# Designing a Binder for an Exposed Strand and Its Aromatic Neighbors

The target is an Asp/Glu racemase from *Rummeliibacillus*; the sequence shown may be one domain of it. Enzymes of this family interconvert the mirror-image forms of acidic amino acids. The binder is a 70-residue miniprotein.

The site poses a mixed chemical problem. A target strand offers backbone groups that want hydrogen-bonding partners, while around it lie aromatic rings, a few aliphatic side chains and several acidic residues. A binder must satisfy the strand, cover the greasy surface and manage the charge, all at once.

Target sequence: MKTIGCLHAHYSNTRYLEKALEQYPITLHHFVDPGLLLRITNDPTFTAEEAKKKVLEQLHWMSKVGIDAIVITCTNYSALLDDTSTVSVPIINIDEPFFKAFAQLPAPKKLIFTNPETVKGTTNRLNEYLCKQNRQNSYLIEIIPNAFDYLMDGNTKLHNEIVYNKLSEMTKDHSNHLAIAQLSMVEAGGNLHTQILNPLSSLIEEIILKLKLS

Starting binder sequence: MEEVRVEMVGHAVKISVGRNRYYVRFDEDWANSLSEEEKEELVELVRENERSLFENPPYFEEEVKEFILR

Predicted starting complex, target first:
């Protein structure tokens, strides 16, 4: 039985990880520091260097709890870190396996969202990743309208139906290689997952590799 | 139904549910400034709101924020 420590900004997406990993011999330990989030968002005197120190302290504290690897799901925390060599366990940044796989998709390629508020942040991080890898940044963005509002209202069934129908249309078009950008879209993809890149499958592959679970 | 355990561990409140563990970590200096009574209040706050962690995380986070700021 292996243990993964997950470092979050808040707990809203923990169930996607728990469901994706439930069939593996893996235990999840989830970590949130509400005071750190408050200071990053509300305290203009809290420097990036101070925030980096606090995030690194949290990684060291997590490694003492008895974990085999760390997954960082908060991309703002990942962005603050540059040298984690003092952390004794592997670290996986949640976006990195997905961005690596997306970079390998041939052009033309399309990144698909349901929540327009996440597009800028995700594409900024993706473009930075591609730039550092000397990779081409050319891709299209599509936002599936109206589905995210149903998800927020608790109508998961209608959300999943809208997303599936739209993704199904896109796969029949054959004009682009496709990737979904949000964890909330993965279940909606259903049997299309073999044709559409998603962040959960990429993350699971990296976890299996790092923990030597096969 | 699995038992939910809530306890202070160092500078964190740990919630145990089945095989999963959830740690609400606090600033070390702030947590060390709490009396034993205040630590018990913090544990009880987390216990009273642990269901929100899964069902309504923004509400859970708001309750913890208010305790930190008092």
């Amino acid at each position: 039985m292996k243990t993964i420590g997950c470092l979050h900004a808040h707990y809203s997406n923990t169930r996607y990880l728990e469901k994706a990993l439930e069939q593996y011999p893996i235990t999840l330990h989830h970590f949130v520091d509400p005071g750190l989030l408050l200071r990053i968002t509300n305290d203009p005197t809290f420097t990036a260097e101070e925030a980096k120190k606090k995030v690194l302290e949290q990684l060291h504290w997590m490694s003492k709890v008895g974990i085999d690897a760390i997954v960082i799901t908060c991309t703002n925390y990942s962005a603050l870190l540059d040298d984690t060599s003092t952390v004794s366990v592997p670290i996986i940044n949640i976006d990195e396996p997905f961005f690596k796989a997306f970079a390998q998709l041939p052009a033309p390629k399309k990144l698909i969202f349901t929540n327009p508020e996440t597009v800028k942040g995700t594409t900024n991080r993706l473009n930075e990743y591609l730039c550092k890898q000397n990779r081409q940044n050319s891709y299209l963005i599509e936002i599936i309208p109206n589905a995210f509002d149903y998800l927020m209202d608790g109508n998961t069934k209608l959300h999943n139906e809208i997303v599936y129908n739209k993704l199904s249309e896109m796969t029949k078009d054959h004009s682009n290689h496709l990737a979904i950008a949000q964890l909330s879209m993965v279940e909606a993809g259903g049997n299309l997952h073999t044709q559409i890149l998603n962040p959960l499958s990429s993350l699971i592959e990296e976890i299996i590799l790092k923990l030597k679970l096969s | 139904m699995e038992e939910v355990r809530v306890e202070m561990v160092g500078h964190a409140v740990k919630i145990s549910v089945g095989r999963n563990r959830y740690y609400v970590r606090f600033d070390e200096d702030w947590a060390n400034s709490l009396s034993e009574e205040e630590k018990e209040e913090l544990v009880e706050l987390v216990r009273e709101n642990e269901r929100s962690l899964f069902e309504n995380p923004p509400y859970f986070e708001e309750e913890v924020k208010e305790f930190i700021l008092r």

In the starting design, binder strand 3 lies along the target strand: R21, Y23 and R25 pair backbone to backbone with the target's L28, H30 and V32. Y23 also sits among the target's H29, F31, W61 and V65. Around this core, the binder's R25 forms a salt bridge with the target's D33, D27 forms one with K54, and L53 rests against Y11. Every structure and every binding outcome below is computed, not measured, and should be read as a prediction.

1. The first mutant combines F26M, L53D and E61Q. In the binder, loop residue F26 grazes the target's D33, L53 on helix 2 rests against Y11, and E61 on helix 3 lies at the edge of H10. Against the working design, the mutant likely loses on binding. None of the three new side chains keeps a steady contact, and the binder's R25 loses its salt bridge with D33. Replacing apolar leucine with charged aspartate beside an aromatic ring is a plausible contributor, but the three effects cannot be separated. The working design stays as it was.

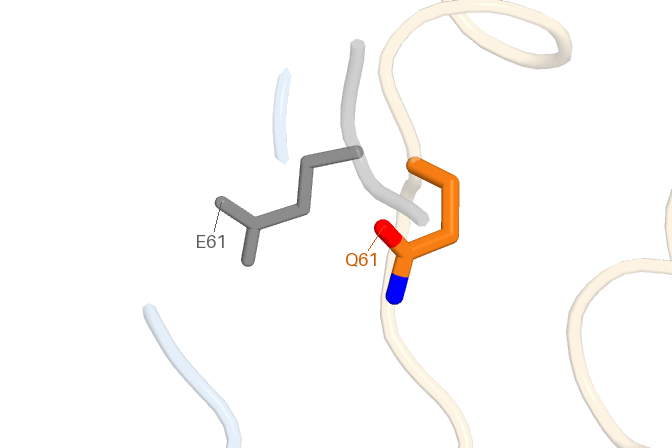
Close-up of E61Q, old side chain gray and new one orange, with the old binder laid onto the new pose; no target residue (blue) is close enough to be drawn. Only one of the repeated predictions is pictured each time, with dashes for its possible hydrogen bonds; the text follows the consensus of the predictions, so the two can differ.

2. The next mutant joins V24F + P57K. V24, on binder strand 3, touches the target's P34; P57, on helix 3, only brushes S12. Under this pair, the interface with the target is predicted to become weaker. F24 leaves P34 and leans on Y11 and V32 instead, while K57 finds no steady partner. The larger aromatic ring may fit poorly where valine sat, though the lysine could equally be to blame. The working design is kept.

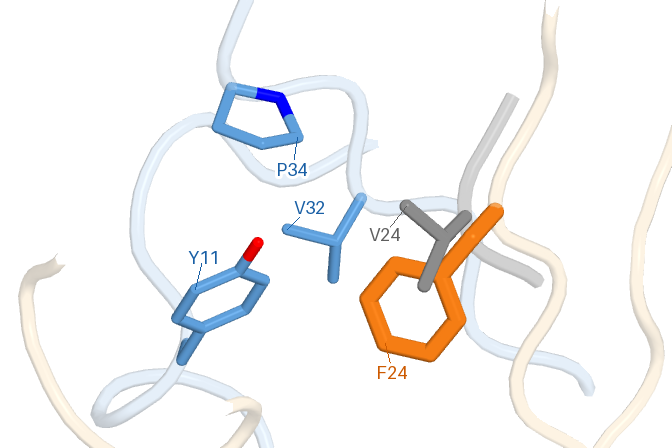
Close-up of V24F, with the target's Y11, V32 and P34.

3. Here Y23I is paired with K65Y. Y23 is the central strand residue described above, and its backbone also hydrogen-bonds to the target's Y11; K65, on helix 3, rests against L38. For this mutant, binding probably deteriorates. I23 keeps the backbone bonds and most of its neighbors but loses V65, while Y65 now reaches both P34 and L38. The salt bridge between the binder's R25 and the target's D33 also disappears. Isoleucine is smaller than tyrosine and has no ring, which may cost contact here, but the pair is tested only together. Neither substitution is carried forward.

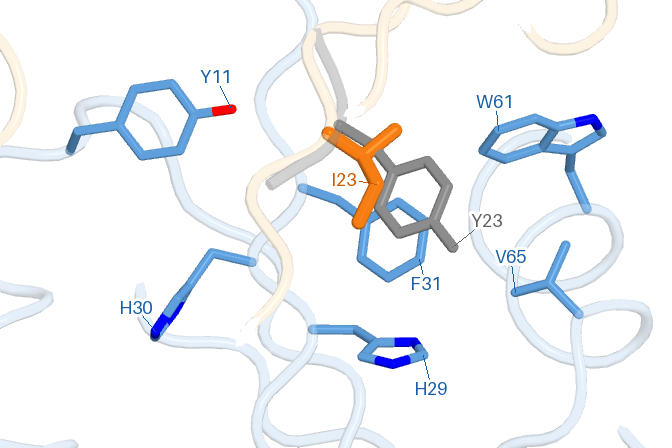
Close-up of Y23I, with the target's Y11, H29, H30, F31, W61 and V65.

4. N20Y is a single substitution at the start of binder strand 3, where N20 lies against the target's E18. The predicted interface is likely worse than that of the working design. Y20 still touches E18, but nearby bonds are lost: R19 no longer reaches the backbone of the target's E22, and R21 no longer pairs with L28. The bulk of tyrosine may disturb its neighbors. N20 stays.

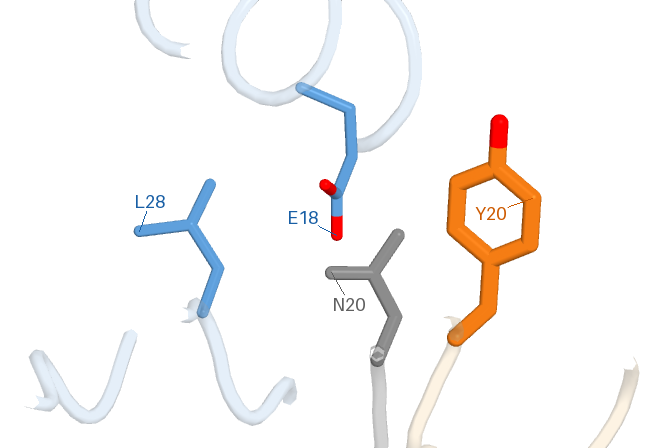
Close-up of N20Y, with the target's E18 and L28.

5. K65I tests helix 3 alone, replacing the lysine that rests against the target's L38. Predicted call: it reduces binding. I65 has no steady contact, yet elsewhere the binder gains some: Y23 hydrogen-bonds to H29, and P58 and F60 both meet Y11. The shorter side chain may simply fall short of L38, but the contacts as a whole do not explain the loss. K65 stays.

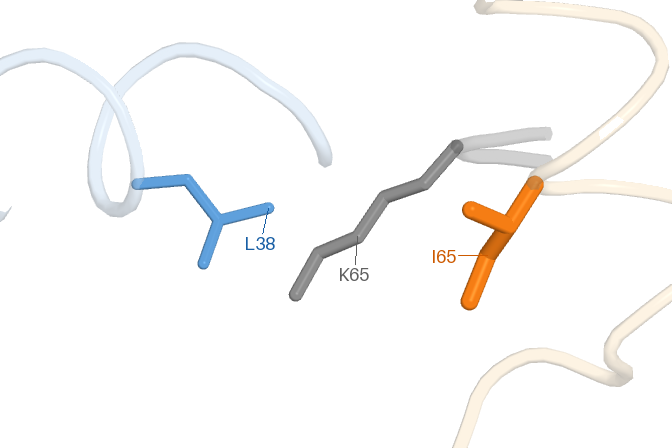
Close-up of K65I, with the target's L38.

6. This mutant carries A12M, Y22K and E61S. A12, on binder strand 2, sits against the target's W61; Y22, on strand 3, touches Y11 and H30 and hydrogen-bonds to E18; E61 lies near H10. Against the working design, the mutant likely loses on binding, and by a wide margin. The model finds no placement it can trust, so there are no new contacts to interpret. Losing the aromatic ring of Y22 is one possible cause among three. The working design is unchanged.

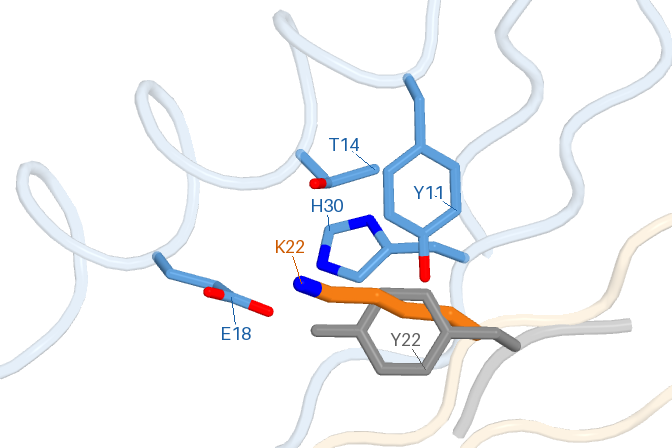
Close-up of Y22K, with the target's Y11, T14, E18 and H30.

7. F60M changes a helix 3 residue that has no steady contact with the target in the working design. Under F60M, the interface is predicted to become weaker. M60 actually gains a contact, with the target's P34, so the contacts do not account for the result. F60 stays.

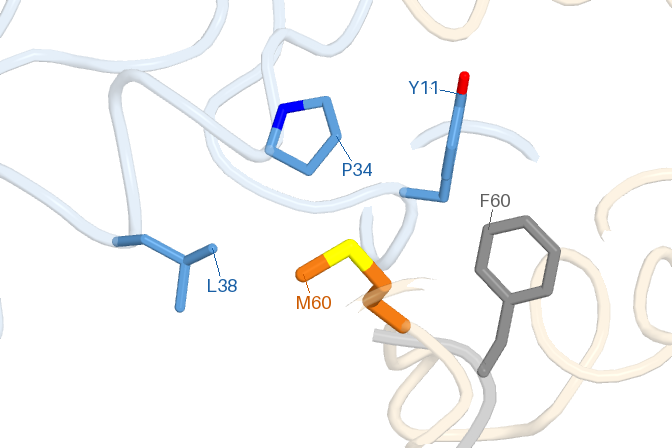
Close-up of F60M, with the target's Y11, P34 and L38.

8. N20R, Y23I and E61G come together here. N20 touches the target's E18, Y23 holds the center of the interface, and E61 lies near H10. For this mutant, binding probably deteriorates badly. No reliable placement emerges, even though arginine could in principle pair with the acidic E18. The missing ring at position 23 may matter, but glycine, which tends to loosen helices, is also a candidate. None of the three is kept.

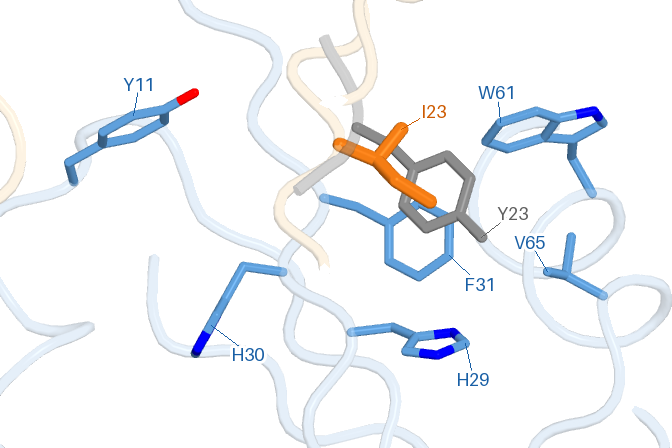
Close-up of Y23I, with the target's Y11, H29, H30, F31, W61 and V65.

9. Y23Q isolates the central strand position, where tyrosine sits among the target's H29, F31, W61 and V65. The predicted interface is likely far worse than that of the working design. The model again yields no trustworthy placement. Because nothing else changes, the predicted loss belongs to this substitution: a polar amide probably cannot replace an aromatic ring among these neighbors. Y23 stays.

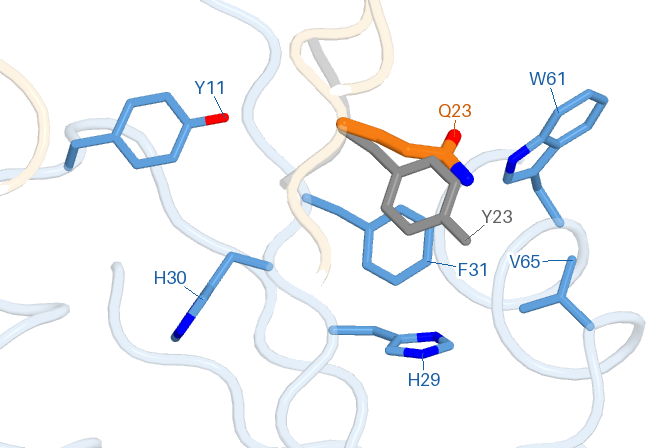
Close-up of Y23Q, with the target's Y11, H29, H30, F31, W61 and V65.

10. This mutant combines N20Y, R25M and K65I. N20 touches the target's E18 and K65 touches L38; R25, on strand 3, forms a salt bridge with D33, lies against Q58 and W61, and pairs its backbone with V32. Predicted call: the combination enhances binding. M25 keeps the backbone pairing and spreads over F31, V32, D33, Q58, W61 and M62, while R19 forms a salt bridge with E18 and H11 hydrogen-bonds to Q58. N20Y and K65I were each predicted to weaken binding alone, so the flexible, apolar methionine is the likeliest source of the gain, though R25M is not tested by itself. All three substitutions enter the working design.

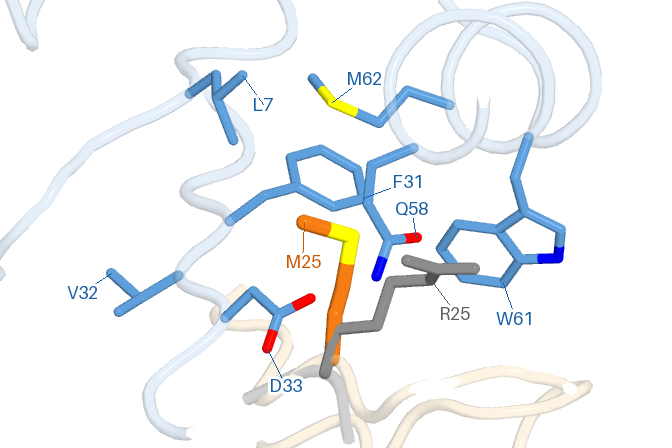
Close-up of R25M, with the target's L7, F31, V32, D33, Q58, W61 and M62.

11. M25D changes only the new methionine, with its broad contact across the target's F31, W61 and M62. Against the working design, it likely loses on binding, and heavily. D25 keeps the backbone pairing with V32 and hydrogen-bonds to Q58, but its side chain now touches only D33 besides. A negative charge beside the target's own aspartate, in place of an apolar chain, probably explains much of the loss. M25 stays.

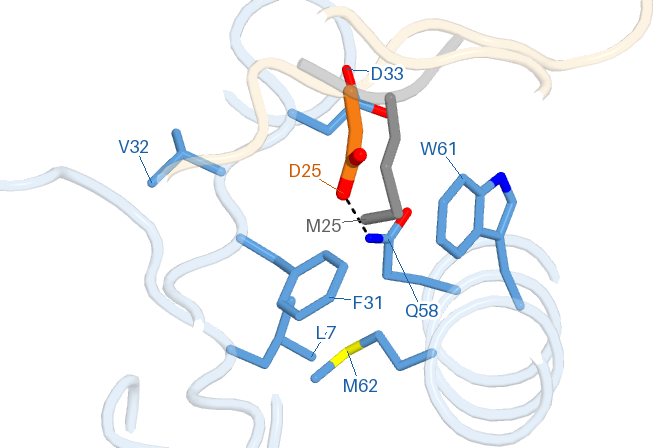
Close-up of M25D, with the target's L7, F31, V32, D33, Q58, W61 and M62.

12. H11K is joined to Y23V. H11, in a binder loop, hydrogen-bonds to the target's Q58 and rests against W61; Y23 is the central tyrosine. Under this pair, the interface is predicted to become much weaker. K11 retains both of its contacts, whereas V23 keeps its backbone bonds but loses H29 and V65. The small, ringless valine is therefore the more likely culprit, without being proved so. Both positions keep their earlier residues.

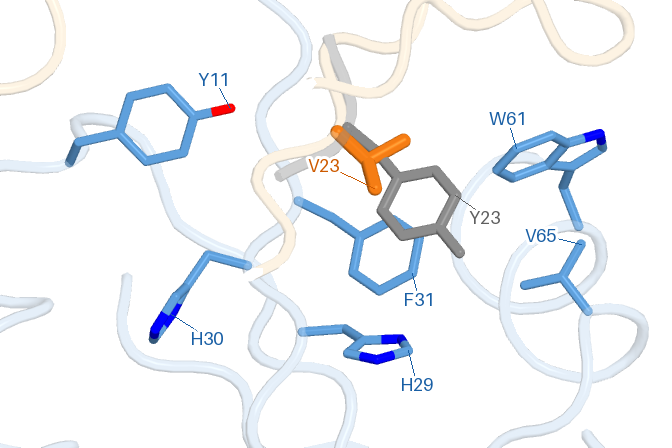
Close-up of Y23V, with the target's Y11, H29, H30, F31, W61 and V65.

13. I65Y revisits helix 3, where I65 only grazes the target's L38. For this mutant, binding probably persists unchanged. Y65 makes fuller contact with P34 and L38, but the binder's P58 lets go of S12, and the two changes may offset each other. With no predicted gain, I65 remains in the working design.

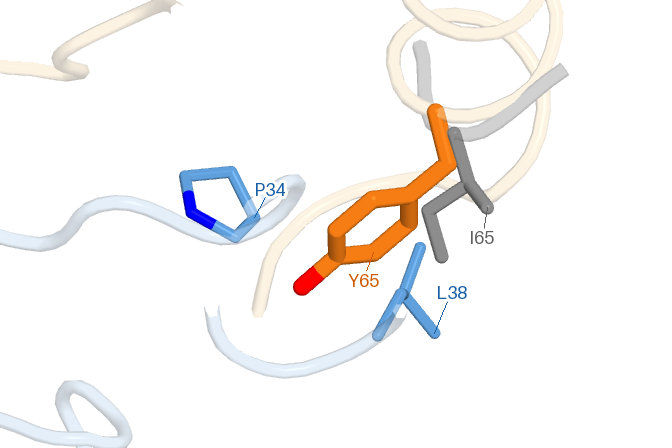
Close-up of I65Y, with the target's P34 and L38.

14. A12R + Y23L alters two residues that both touch the target's W61: A12 from strand 2 and Y23 from strand 3. The predicted interface is likely far worse than that of the working design. No dependable placement is found. Leucine is apolar but has no ring, and arginine is far larger than alanine; either could be responsible. Both substitutions are dropped.

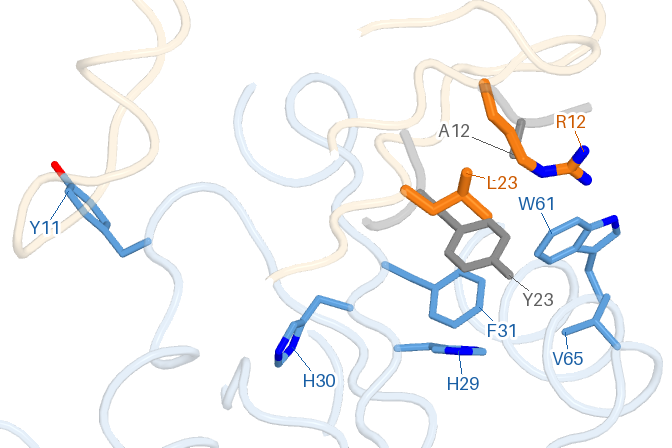
Close-up of Y23L and A12R, with the target's Y11, H29, H30, F31, W61 and V65.

15. R19K and I68E are introduced together. R19, in a loop, forms a salt bridge with the target's E18; I68, on helix 3, rests against P34. Predicted call: the pair enhances binding. The binder shifts on the target. K19 has no steady contact, but E68 forms a salt bridge with R125 and touches T118, both outside the original site. That pairing of opposite charges may drive the gain, though the two substitutions are not separated. Both are carried forward.

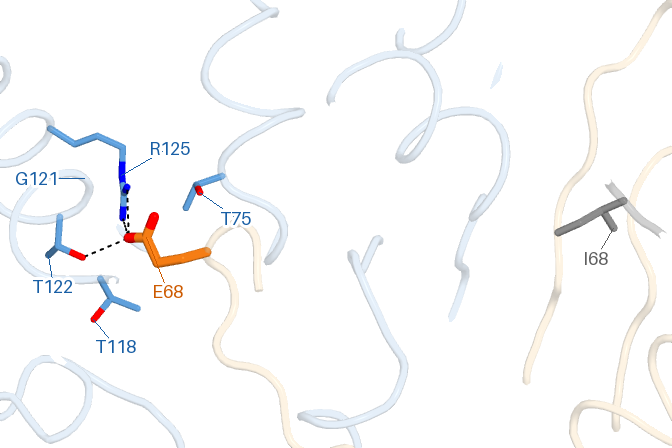
Close-up of I68E, with the old binder laid onto the new pose and the target's T75, T118, G121, T122 and R125.

16. M25I, E66I and R70F form the next mutant. M25 covers the target's F31, W61 and M62; E66, on helix 3, hydrogen-bonds to S184 and to the backbone of L183; R70, at the binder's end, forms a salt bridge with E117. Against the working design, the mutant likely loses on binding by a large margin. The binder takes a different pose. I25 keeps most of its contacts, but I66 and F70 have none that are steady. Losing the polar and charged partners of E66 and R70 probably contributes, though the shares are unknown. The working design stands.

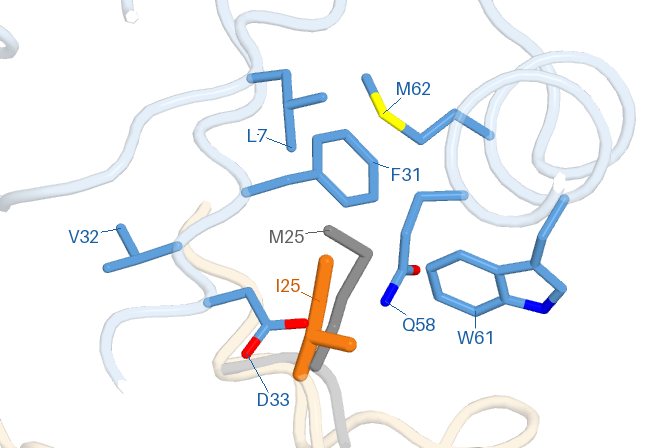
Close-up of M25I, with the target's L7, F31, V32, D33, Q58, W61 and M62.

17. P58K is a single substitution on helix 3, at a proline without steady contact in the working design. Under P58K, the interface is predicted to become stronger. K58 touches nothing steadily either, but the binder shifts: Y20 reaches the target's L28, R21 pairs with L28 again, and Y22 hydrogen-bonds to E18. The benefit thus seems indirect, and the contacts do not show how lysine causes it. K58 joins the working design.

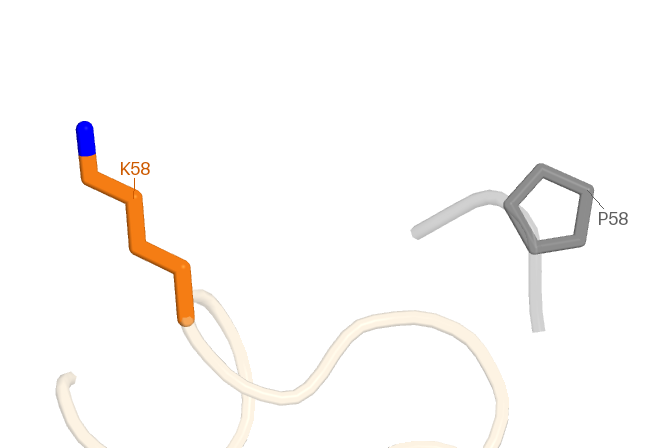
Close-up of P58K, with the old binder laid onto the new pose; no target residue is close enough to be drawn.

18. The mutant M25W + L53I + F60L changes three apolar residues. M25 spans the target's F31, V32, D33, Q58 and W61, while L53 and F60 both rest against Y11. For this mutant, binding probably deteriorates. W25 loses F31 and gains E57, I53 keeps Y11, and L60 hardly reaches it. K19 gains bonds to the target's I26 and T27, evidently without compensating. Rigid tryptophan may fit less well than flexible methionine, and leucine lacks the ring of F60, but no single change can be blamed. The working design is kept.

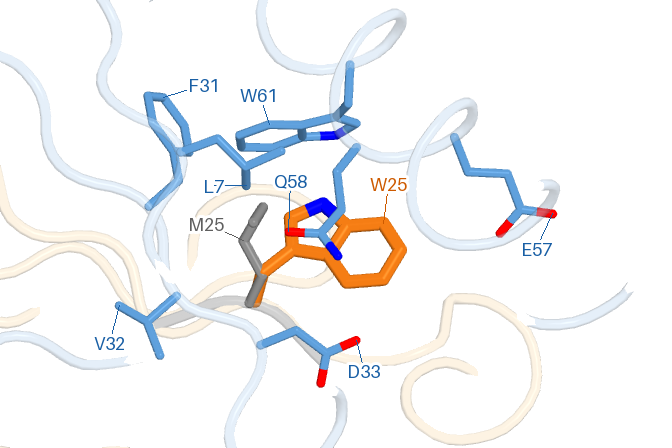
Close-up of M25W, with the target's L7, F31, V32, D33, E57, Q58 and W61.

The overall best is therefore the mutant that added P58K. It differs from the start by R19K, N20Y, R25M, P58K, K65I and I68E, and its binding is predicted to be far stronger than the starting design's.

Final binder sequence: MEEVRVEMVGHAVKISVGKYRYYVMFDEDWANSLSEEEKEELVELVRENERSLFENPKYFEEEVIEFELR

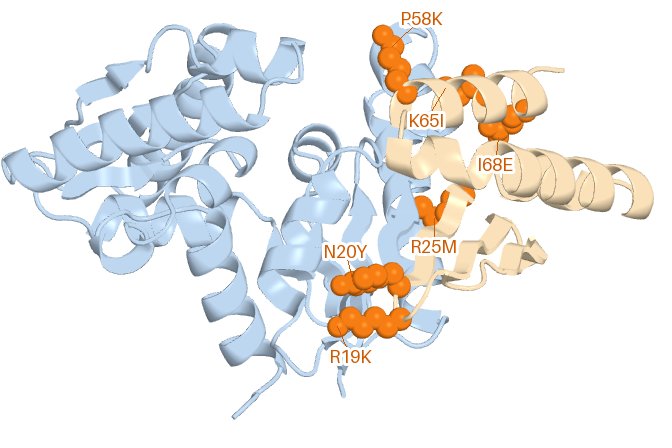
The whole final complex, target pale blue and binder pale orange, with the side chains that differ from the start as orange spheres.

What does this target want from a binder? The predictions favor, first, a strand that pairs with the target's L28, H30 and V32, with tyrosine at position 23. Glutamine there is predicted to be ruinous on its own, and isoleucine, valine and leucine appear only in losing combinations. An aromatic ring seems to be needed among H29, F31 and W61.

Position 25 favors a long, flexible, apolar side chain. Methionine arrives in a winning combination, and aspartate, tested alone beside the target's D33, is predicted to be much worse. Isoleucine and tryptophan also lose, but always in company.

Around Y11, the predictions favor keeping L53 and F60 apolar; F60M loses even alone, for reasons the contacts leave open. A12, close to W61, is best left small, since methionine and arginine there occur only in failing combinations. E61 is also best kept: in the final model it hydrogen-bonds to H10, and each replacement sits in a losing group.

Other positions depend on their surroundings. Tyrosine at 20 and isoleucine at 65 are predicted to hurt alone in the starting design, yet both belong to the first improved combination, and at 65 tyrosine later does as well as isoleucine. Lysine at 58 helps in the model without touching the target. E68 deserves caution: its salt bridge with R125 belongs to an earlier pose, and in the final model it lies near D33, a like charge. The broad lesson is to protect the paired strand and its aromatic center, avoid adding negative charge near D33, and retest edge substitutions whenever the pose moves.